Q: The target is PqqA binding protein, with this sequence: MDPAAIPALPRGVRLHHDRVRGGWVLLAPERAVTLDPIAHAILSEVDGTRSLAEITGILAARYAAPPEQIAADAAGFLQALHARRFLDLSP

The starting binder is this nanobody: QLQLVESGGGLVQAGGSLRLSCTASGFSYGMGWFRQGPGKEREFVASIFFVGGITYYADSVKGRFTISRDNAKNTLYLQMNSLKSEDTAVYYCAARVRVYIDFSLSESEYDYWGKGTRVTVSS

Modelled complex:
């Protein structure tokens, strides 16, 4: 995945805190995906203006995570969401 | 390659307390405790995620057990209070190094496991 790619949530897709089940979901009109805390942290940095490189840099610094590992895992996760049409990537 | 070493198990009277430790040899996105009692399937106890210190607990231990993690030492703790005979089990430390889309608390989402430490709660 191109590190310069800019992820964005499509219209009608949002992060939702499910207080009943005690977690976060990525909510779309007719479907949802339950998020682990790392997946939620990645998506919380998705704002339609930050590139993948910027998102992974923020996460690595904030959580003192190994930069190569968090970059690869975030890219794979976002790519999987894009393939399932939960995420737009530009260009 | 990630190695997990549990310690702190032992014999304790009902109503007592015990603190389990687990030292990890490297980074993980989250760690947790599972347990297997005599004649039972292994079950989830508690987990903590590296991000934000977010924790999850099985209903059977809420209010009695507290999970925590020392990130500087890569060490996971389980403080067990108000112990009951039902808590008798081998306790396993587990770690996850992947990001999951369809998150669950199941053991299938944990990639590395310790050998376990035995906790016996006497009446």
């Amino acid at each position: 995945m191109d590190p310069a790619a800019i992820p964005a949530l499509p219209r009608g897709v949002r992060l939702h805190h499910d207080r009943v089940r005690g977690g976060w979901v990525l909510l779309a009109p007719e479907r949802a995906v339950t998020l682990d805390p790392i997946a939620h942290a990645i998506l919380s940095e998705v704002d339609g203006t930050r590139s993948l490189a910027e998102i992974t840099g923020i996460l690595a610094a904030r959580y003192a995570a190994p930069p190569e590992q968090i970059a690869a895992d975030a890219a794979g996760f976002l790519q999987a969401l894009h393939a399932r049409r939960f995420l737009d990537l530009s260009p | 390659q990630l190695q997990l070493v549990e310690s702190g198990g032992g014999l304790v009277q009902a109503g007592g307390s015990l603190r389990l430790s687990c030292t990890a040899s490297g980074f993980s996105y989250g760690m947790g405790w599972f347990r297997q009692g005599p004649g039972k399937e292994r079950e989830f106890v508690a987990s903590i995620f590296f991000v934000g210190g977010i924790t999850y607990y099985a209903d059977s231990v809420k209010g009695r057990f507290t999970i925590s993690r020392d990130n500087a030492k890569n060490t996971l703790y389980l403080q067990m209070n108000s112990l009951k005979s039902e808590d008798t089990a081998v306790y396993y430390c587990a770690a996850r190094v992947r990001v999951y889309i369809d998150f669950s608390l199941s053991e299938s989402e944990y990639d590395y496991w310790g050998k376990g430490t035995r906790v016996t709660v006497s009446s």

A: Every structure here, and every verdict on whether binding rises, falls or holds, comes from computation rather than measurement.

Q: Numbering straight along each chain, what does the binder swap F27R do?

A: F27 rests against the target's A65, P66 and Q69. With arginine, computed binding goes down. R27 only grazes P66, which suggests that a flexible, charged chain covers this patch less well than a flat ring. The starting design remains the baseline, the version each step builds on.

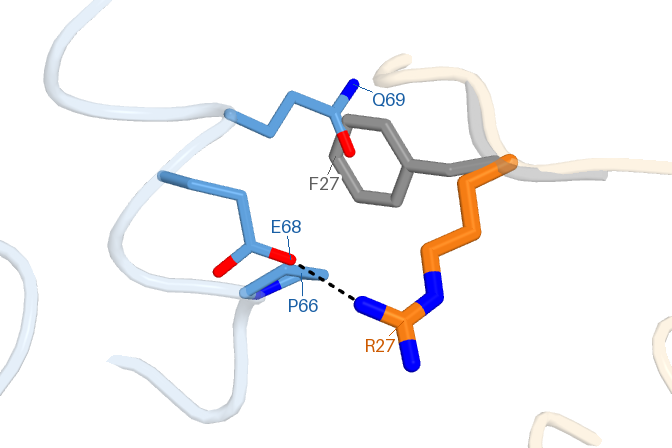
F27R is shown with the old side chain in gray, the new one in orange, and target residues P66, E68 and Q69 in blue. Only one of the repeated predictions is pictured each time, with dashes for its possible hydrogen bonds; the discussion ignores those that don't recur across predictions.

Q: What about I101V?

A: I101 sits against target V33, F77 and L81. The predicted effect is neutral. Valine touches F77, L81 and R84, while binder V51 and F103 lose target A41 and P37, respectively. The gains and losses may cancel, and the baseline keeps isoleucine.

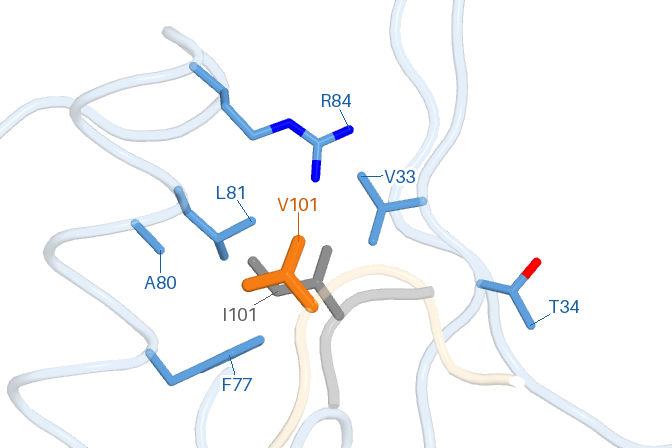
I101V is shown among target V33, F77, L81 and R84.

Q: How does F50V fare?

A: F50 only brushes target Y63. The variant is expected to be a stronger binder. Valine settles against Y63, although binder F27 loses target Q69. A compact nonpolar group probably fits beside the tyrosine more easily than a large ring does. F50V joins the baseline.

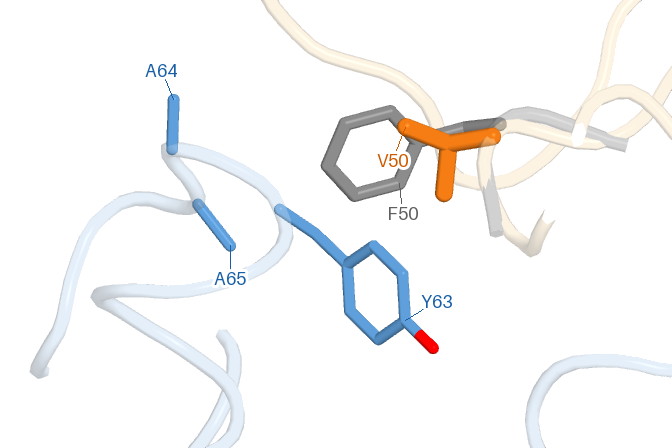
F50V is shown beside target Y63, A64 and A65.

Q: And V50R, at the same position?

A: V50 lies against target Y63, and replacing it has a negative predicted effect. Arginine still reaches Y63, and binder F27 regains target Q69, but binder I101 loses target R84. The cost may come from putting a long, charged side chain where a small nonpolar one fits. Valine stays.

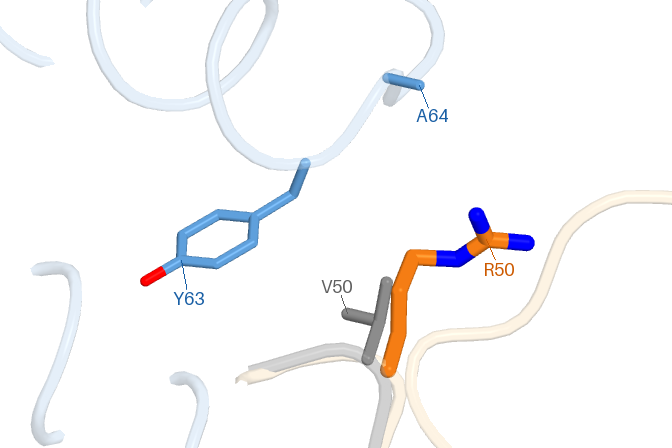
V50R is shown beside target Y63 and A64.

Q: What happens with Y29A?

A: Y29 lies against target I38, I70 and D73, and hydrogen-bonds to D73. Computed binding goes down sharply. Alanine keeps only I38, and new contacts from binder F49 and V99 do not compensate. Tyrosine likely does two jobs here, covering nonpolar surface with its ring while offering the aspartate a polar partner. The swap is dropped.

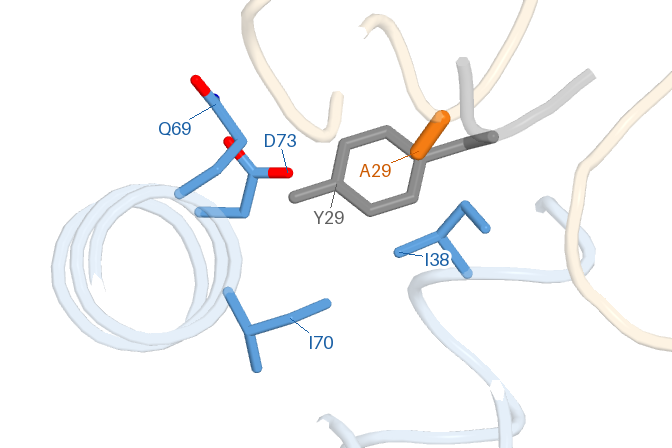
Y29A is shown with target I38, Q69, I70 and D73.

Q: Suppose F27R and F49Y come together?

A: In the baseline, F27 touches target A65 and P66, and F49 touches target P37. The pair underperforms badly in silico. No reliable bound arrangement emerges, so new contacts cannot be described. F27R was unfavorable alone and may contribute, but the share due to F49Y is unknown. Neither is kept.

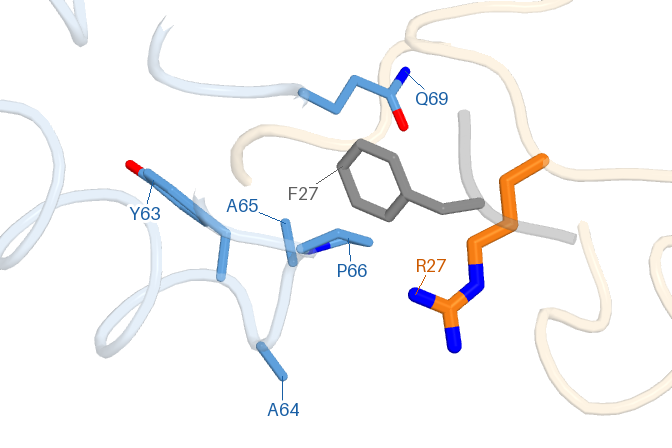
F27R is shown near target Y63, A65, P66 and Q69.

Q: What does combining D102G with E109Q do?

A: D102 forms a salt bridge with target R84, while E109 has no lasting contact with the target. Computed binding goes up. G102 merely skims target V33 and T34, and Q109 makes no steady contact either. Binder F103 gains a backbone hydrogen bond to target T34, while binder Y100 loses its bond to target D36 and binder Y56 leaves target P37. Glycine may let the loop settle more comfortably, but this step cannot separate the swaps. Both enter the baseline.

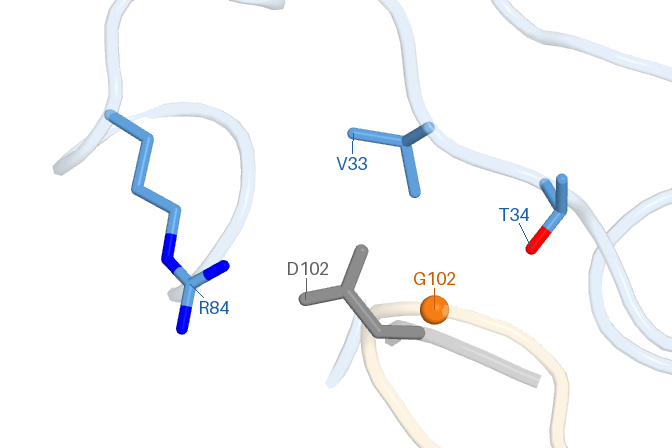
D102G is shown with target V33, T34 and R84.

Q: Then how about G102L?

A: G102 has only glancing contact with target V33 and T34. The leucine version is expected to be a weaker binder. Its extra bulk touches those residues just as lightly, and binder F103 gains target P37 but loses the added hydrogen bond to T34. This fits the idea that backbone freedom matters here, and glycine stays.

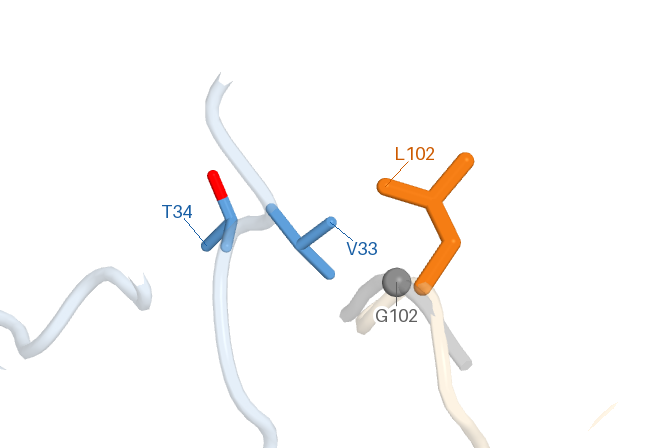
G102L is shown beside target V33 and T34.

Q: What comes of V99F?

A: V99 nestles among target I38, A39, I42 and F77. The predicted effect is strongly negative. Phenylalanine keeps I38, I42 and F77 but trades A39 for D73. The ring is probably too large to sit as valine does in this nonpolar spot between helices. The baseline is unchanged.

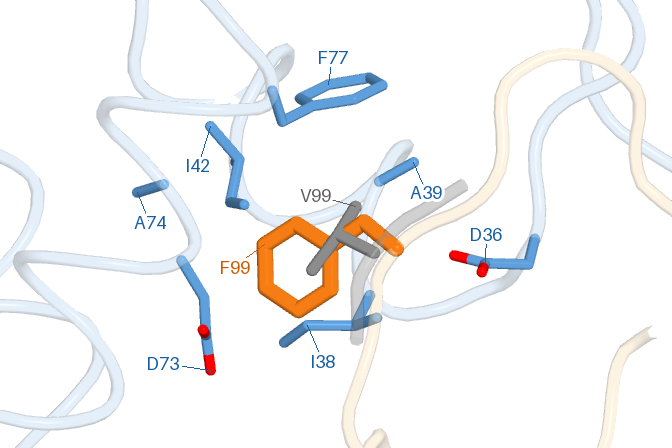
V99F is shown among target I38, A39, I42, D73 and F77.

Q: And I101L?

A: I101 now contacts target F77, A80, L81 and R84. Computed binding stays about level. Leucine holds only L81 and R84, so the position seems to tolerate some variation in aliphatic shape. The swap is not carried forward.

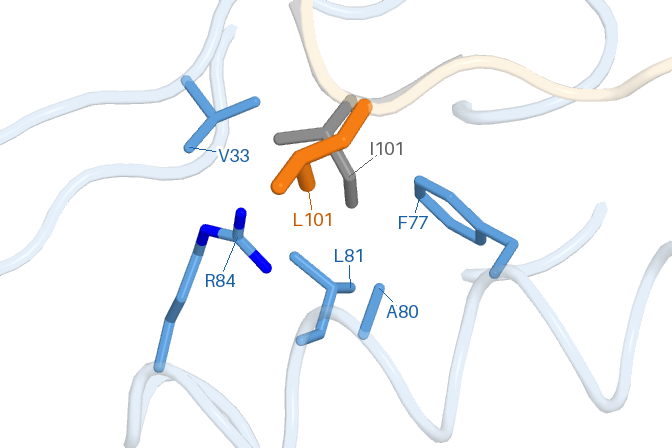
I101L is shown with target F77, A80, L81 and R84.

Q: How does F103D turn out?

A: F103 lies along target T34, L35 and D36, with backbone hydrogen bonding to T34. This variant is expected to be a far weaker binder. Aspartate hardly reaches T34, and binder I101 loses target A80, L81 and R84, although binder G102 picks up a backbone bond to T34. Losing the ring likely unseats the loop, and a negative charge near target D36 may add repulsion. F103 is retained.

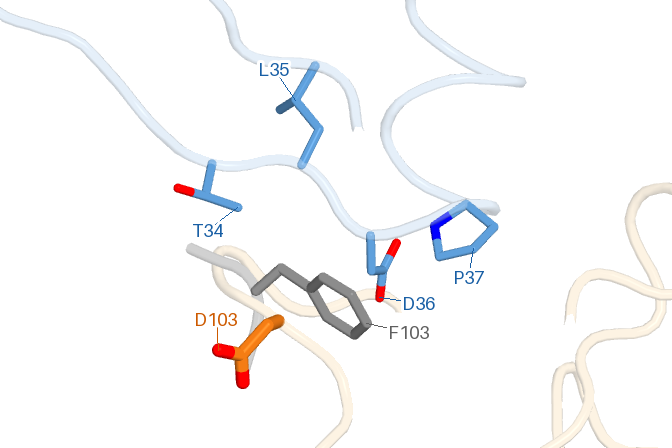
F103D is shown along target T34, L35, D36 and P37.

Q: What about V97T together with V99A?

A: V97 lightly touches target Q69 and D73, while V99 sits against target I38, A39, I42 and F77. Computed binding falls steeply. T97 keeps the same faint contacts, A99 no longer reaches I42, and binder V51 loses target A41. Alanine may underfill the space that valine occupies, though an effect of V97T cannot be excluded. Both swaps are set aside.

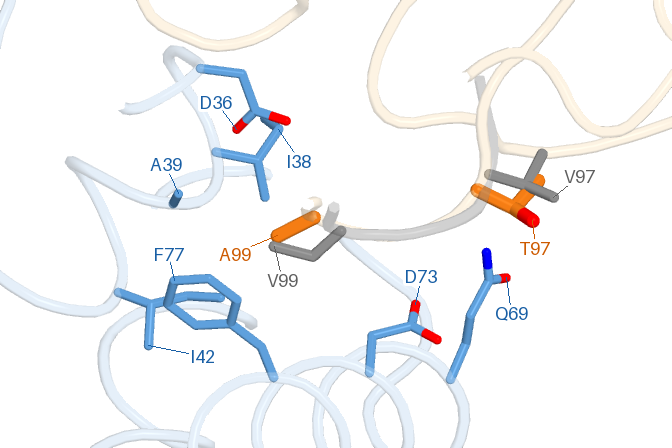
V97T and V99A are shown with target I38, A39, I42, Q69, D73 and F77.

Q: What does I101V do on the present baseline?

A: I101 starts against target F77, A80, L81 and R84. This time valine outperforms it in silico. It exchanges A80 for target V33 and keeps the rest, while binder F49 gains target D36. The same swap was neutral earlier, so its value seems to depend on the swaps adopted since, perhaps the neighboring glycine. I101V joins the baseline.

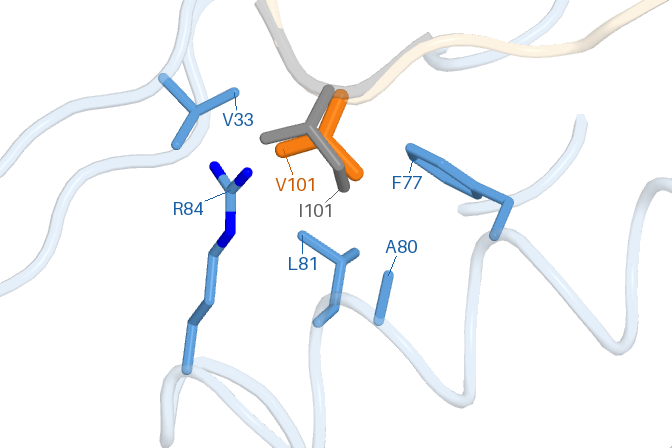
I101V is shown among target V33, F77, A80, L81 and R84.

Q: And R96H with F103Y?

A: R96 makes a salt bridge to target D36. F103 covers target T34, L35 and D36 and bonds to T34 through the backbone. The predicted effect is large and negative. H96 has no stable target contact, and Y103 keeps only its packing against D36. Histidine is shorter than arginine and mostly uncharged, and tyrosine's hydroxyl may displace the ring, so either or both could be responsible. Neither is adopted.

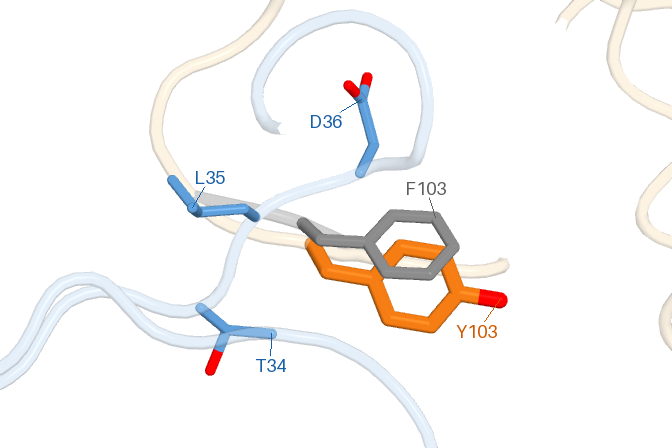
F103Y is shown beside target T34, L35 and D36.

Q: Where does V99W lead?

A: V99 is lodged against target I38, A39, I42 and F77. Tryptophan underperforms by a wide margin in silico. It keeps those partners and adds D73, but binder F103 loses its backbone-to-backbone bond with target T34, and binder V101 loses target R84. As with phenylalanine, the bulk probably disturbs how the loop sits. Valine remains.

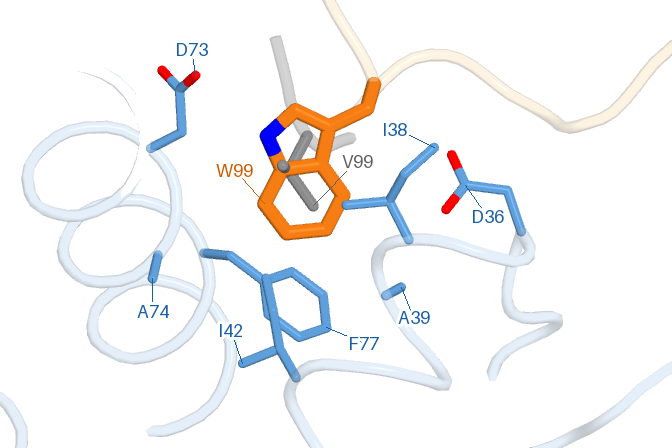
V99W is shown among target I38, A39, I42, D73 and F77.

Q: What is the effect of V50E?

A: V50 leans on target Y63. With glutamate, computed binding goes down. E50 scarcely meets Y63, and binder V101 loses target V33. Since both charges rank below valine, the site appears to prefer a small nonpolar group. The baseline stands.

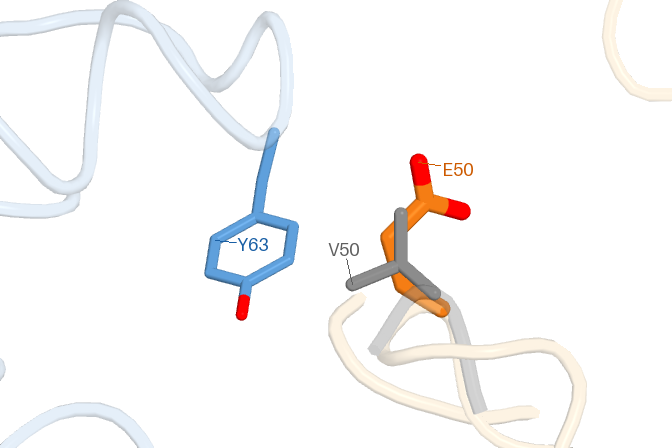
V50E is shown beside target Y63.

Q: How about G30A?

A: G30 makes no consistent contact with the target. The predicted effect is positive. Alanine makes none either, and binder V101 loses target V33, so the contacts do not explain the gain. One possibility is that alanine steadies the loop carrying binder Y29. G30A enters the baseline.

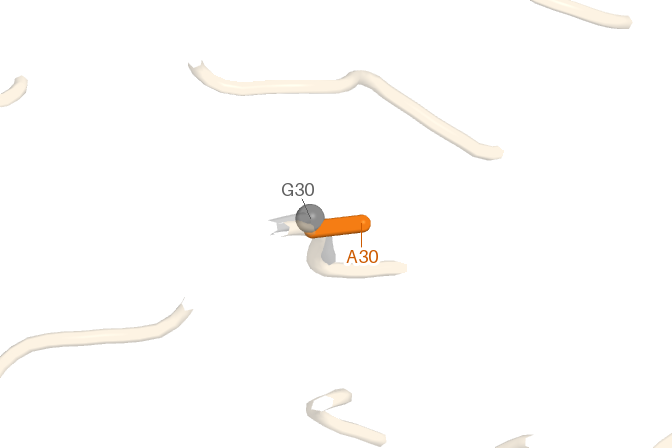
G30A is shown with no target residue close enough to draw.

Q: And Y100R?

A: Y100 only skims target D36, A39 and F77. The arginine variant is expected to be a weaker binder. R100 touches the same residues just as faintly. Nearby, binder V99 trades target A39 for D73, and binder V97 gains a backbone hydrogen bond to target Q69. Tyrosine may help by positioning its neighbors, and it is kept.

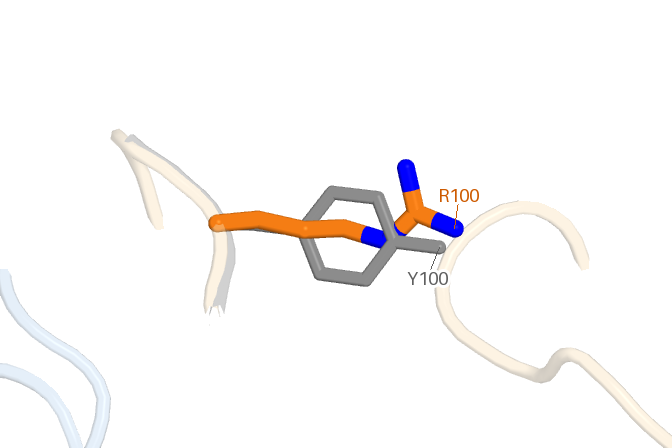
Y100R is shown without any target residue drawn.

Q: Which design ranks highest overall?

A: The one carrying G30A, F50V, I101V, D102G and E109Q, which is expected to be a far stronger binder than the start and has a confidently predicted interface. Its sequence is: QLQLVESGGGLVQAGGSLRLSCTASGFSYAMGWFRQGPGKEREFVASIFVVGGITYYADSVKGRFTISRDNAKNTLYLQMNSLKSEDTAVYYCAARVRVYVGFSLSESQYDYWGKGTRVTVSS

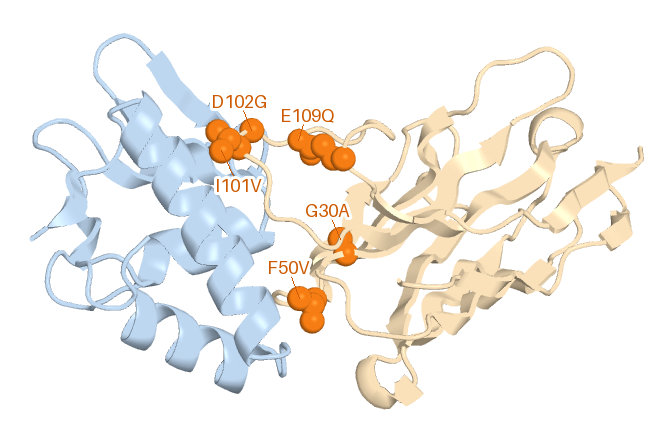
The final complex is shown with the target in pale blue, the binder in pale orange, and side chains that differ from the start as orange spheres.

Q: What does this target want from a binder?

A: The predictions favor well-fitted nonpolar side chains backed by a few polar links. Binder Y29 covers target I38 and I70 and hydrogen-bonds to D73. Binder V99 fits among target I38, A39, I42 and F77. Binder F103 lies along target T34 to D36 with backbone bonding to T34, and binder R96 pairs with target D36, though no step isolates that salt bridge.

Around this core, they favor a ring at binder position 27 for target A65 and P66, valine at 50 for target Y63, and an aliphatic residue at 101, preferably valine in the final setting, for target F77, L81 and R84. Binder A30, Y100 and G102 are preferred despite little or no contact, possibly because they shape the loops.

They disfavor charge at binder positions 27, 50 and 103, aromatic bulk at 99, leucine at 102 and removal of the ring at 29. Shrinking position 99 is also suspect, although that swap appears only alongside another.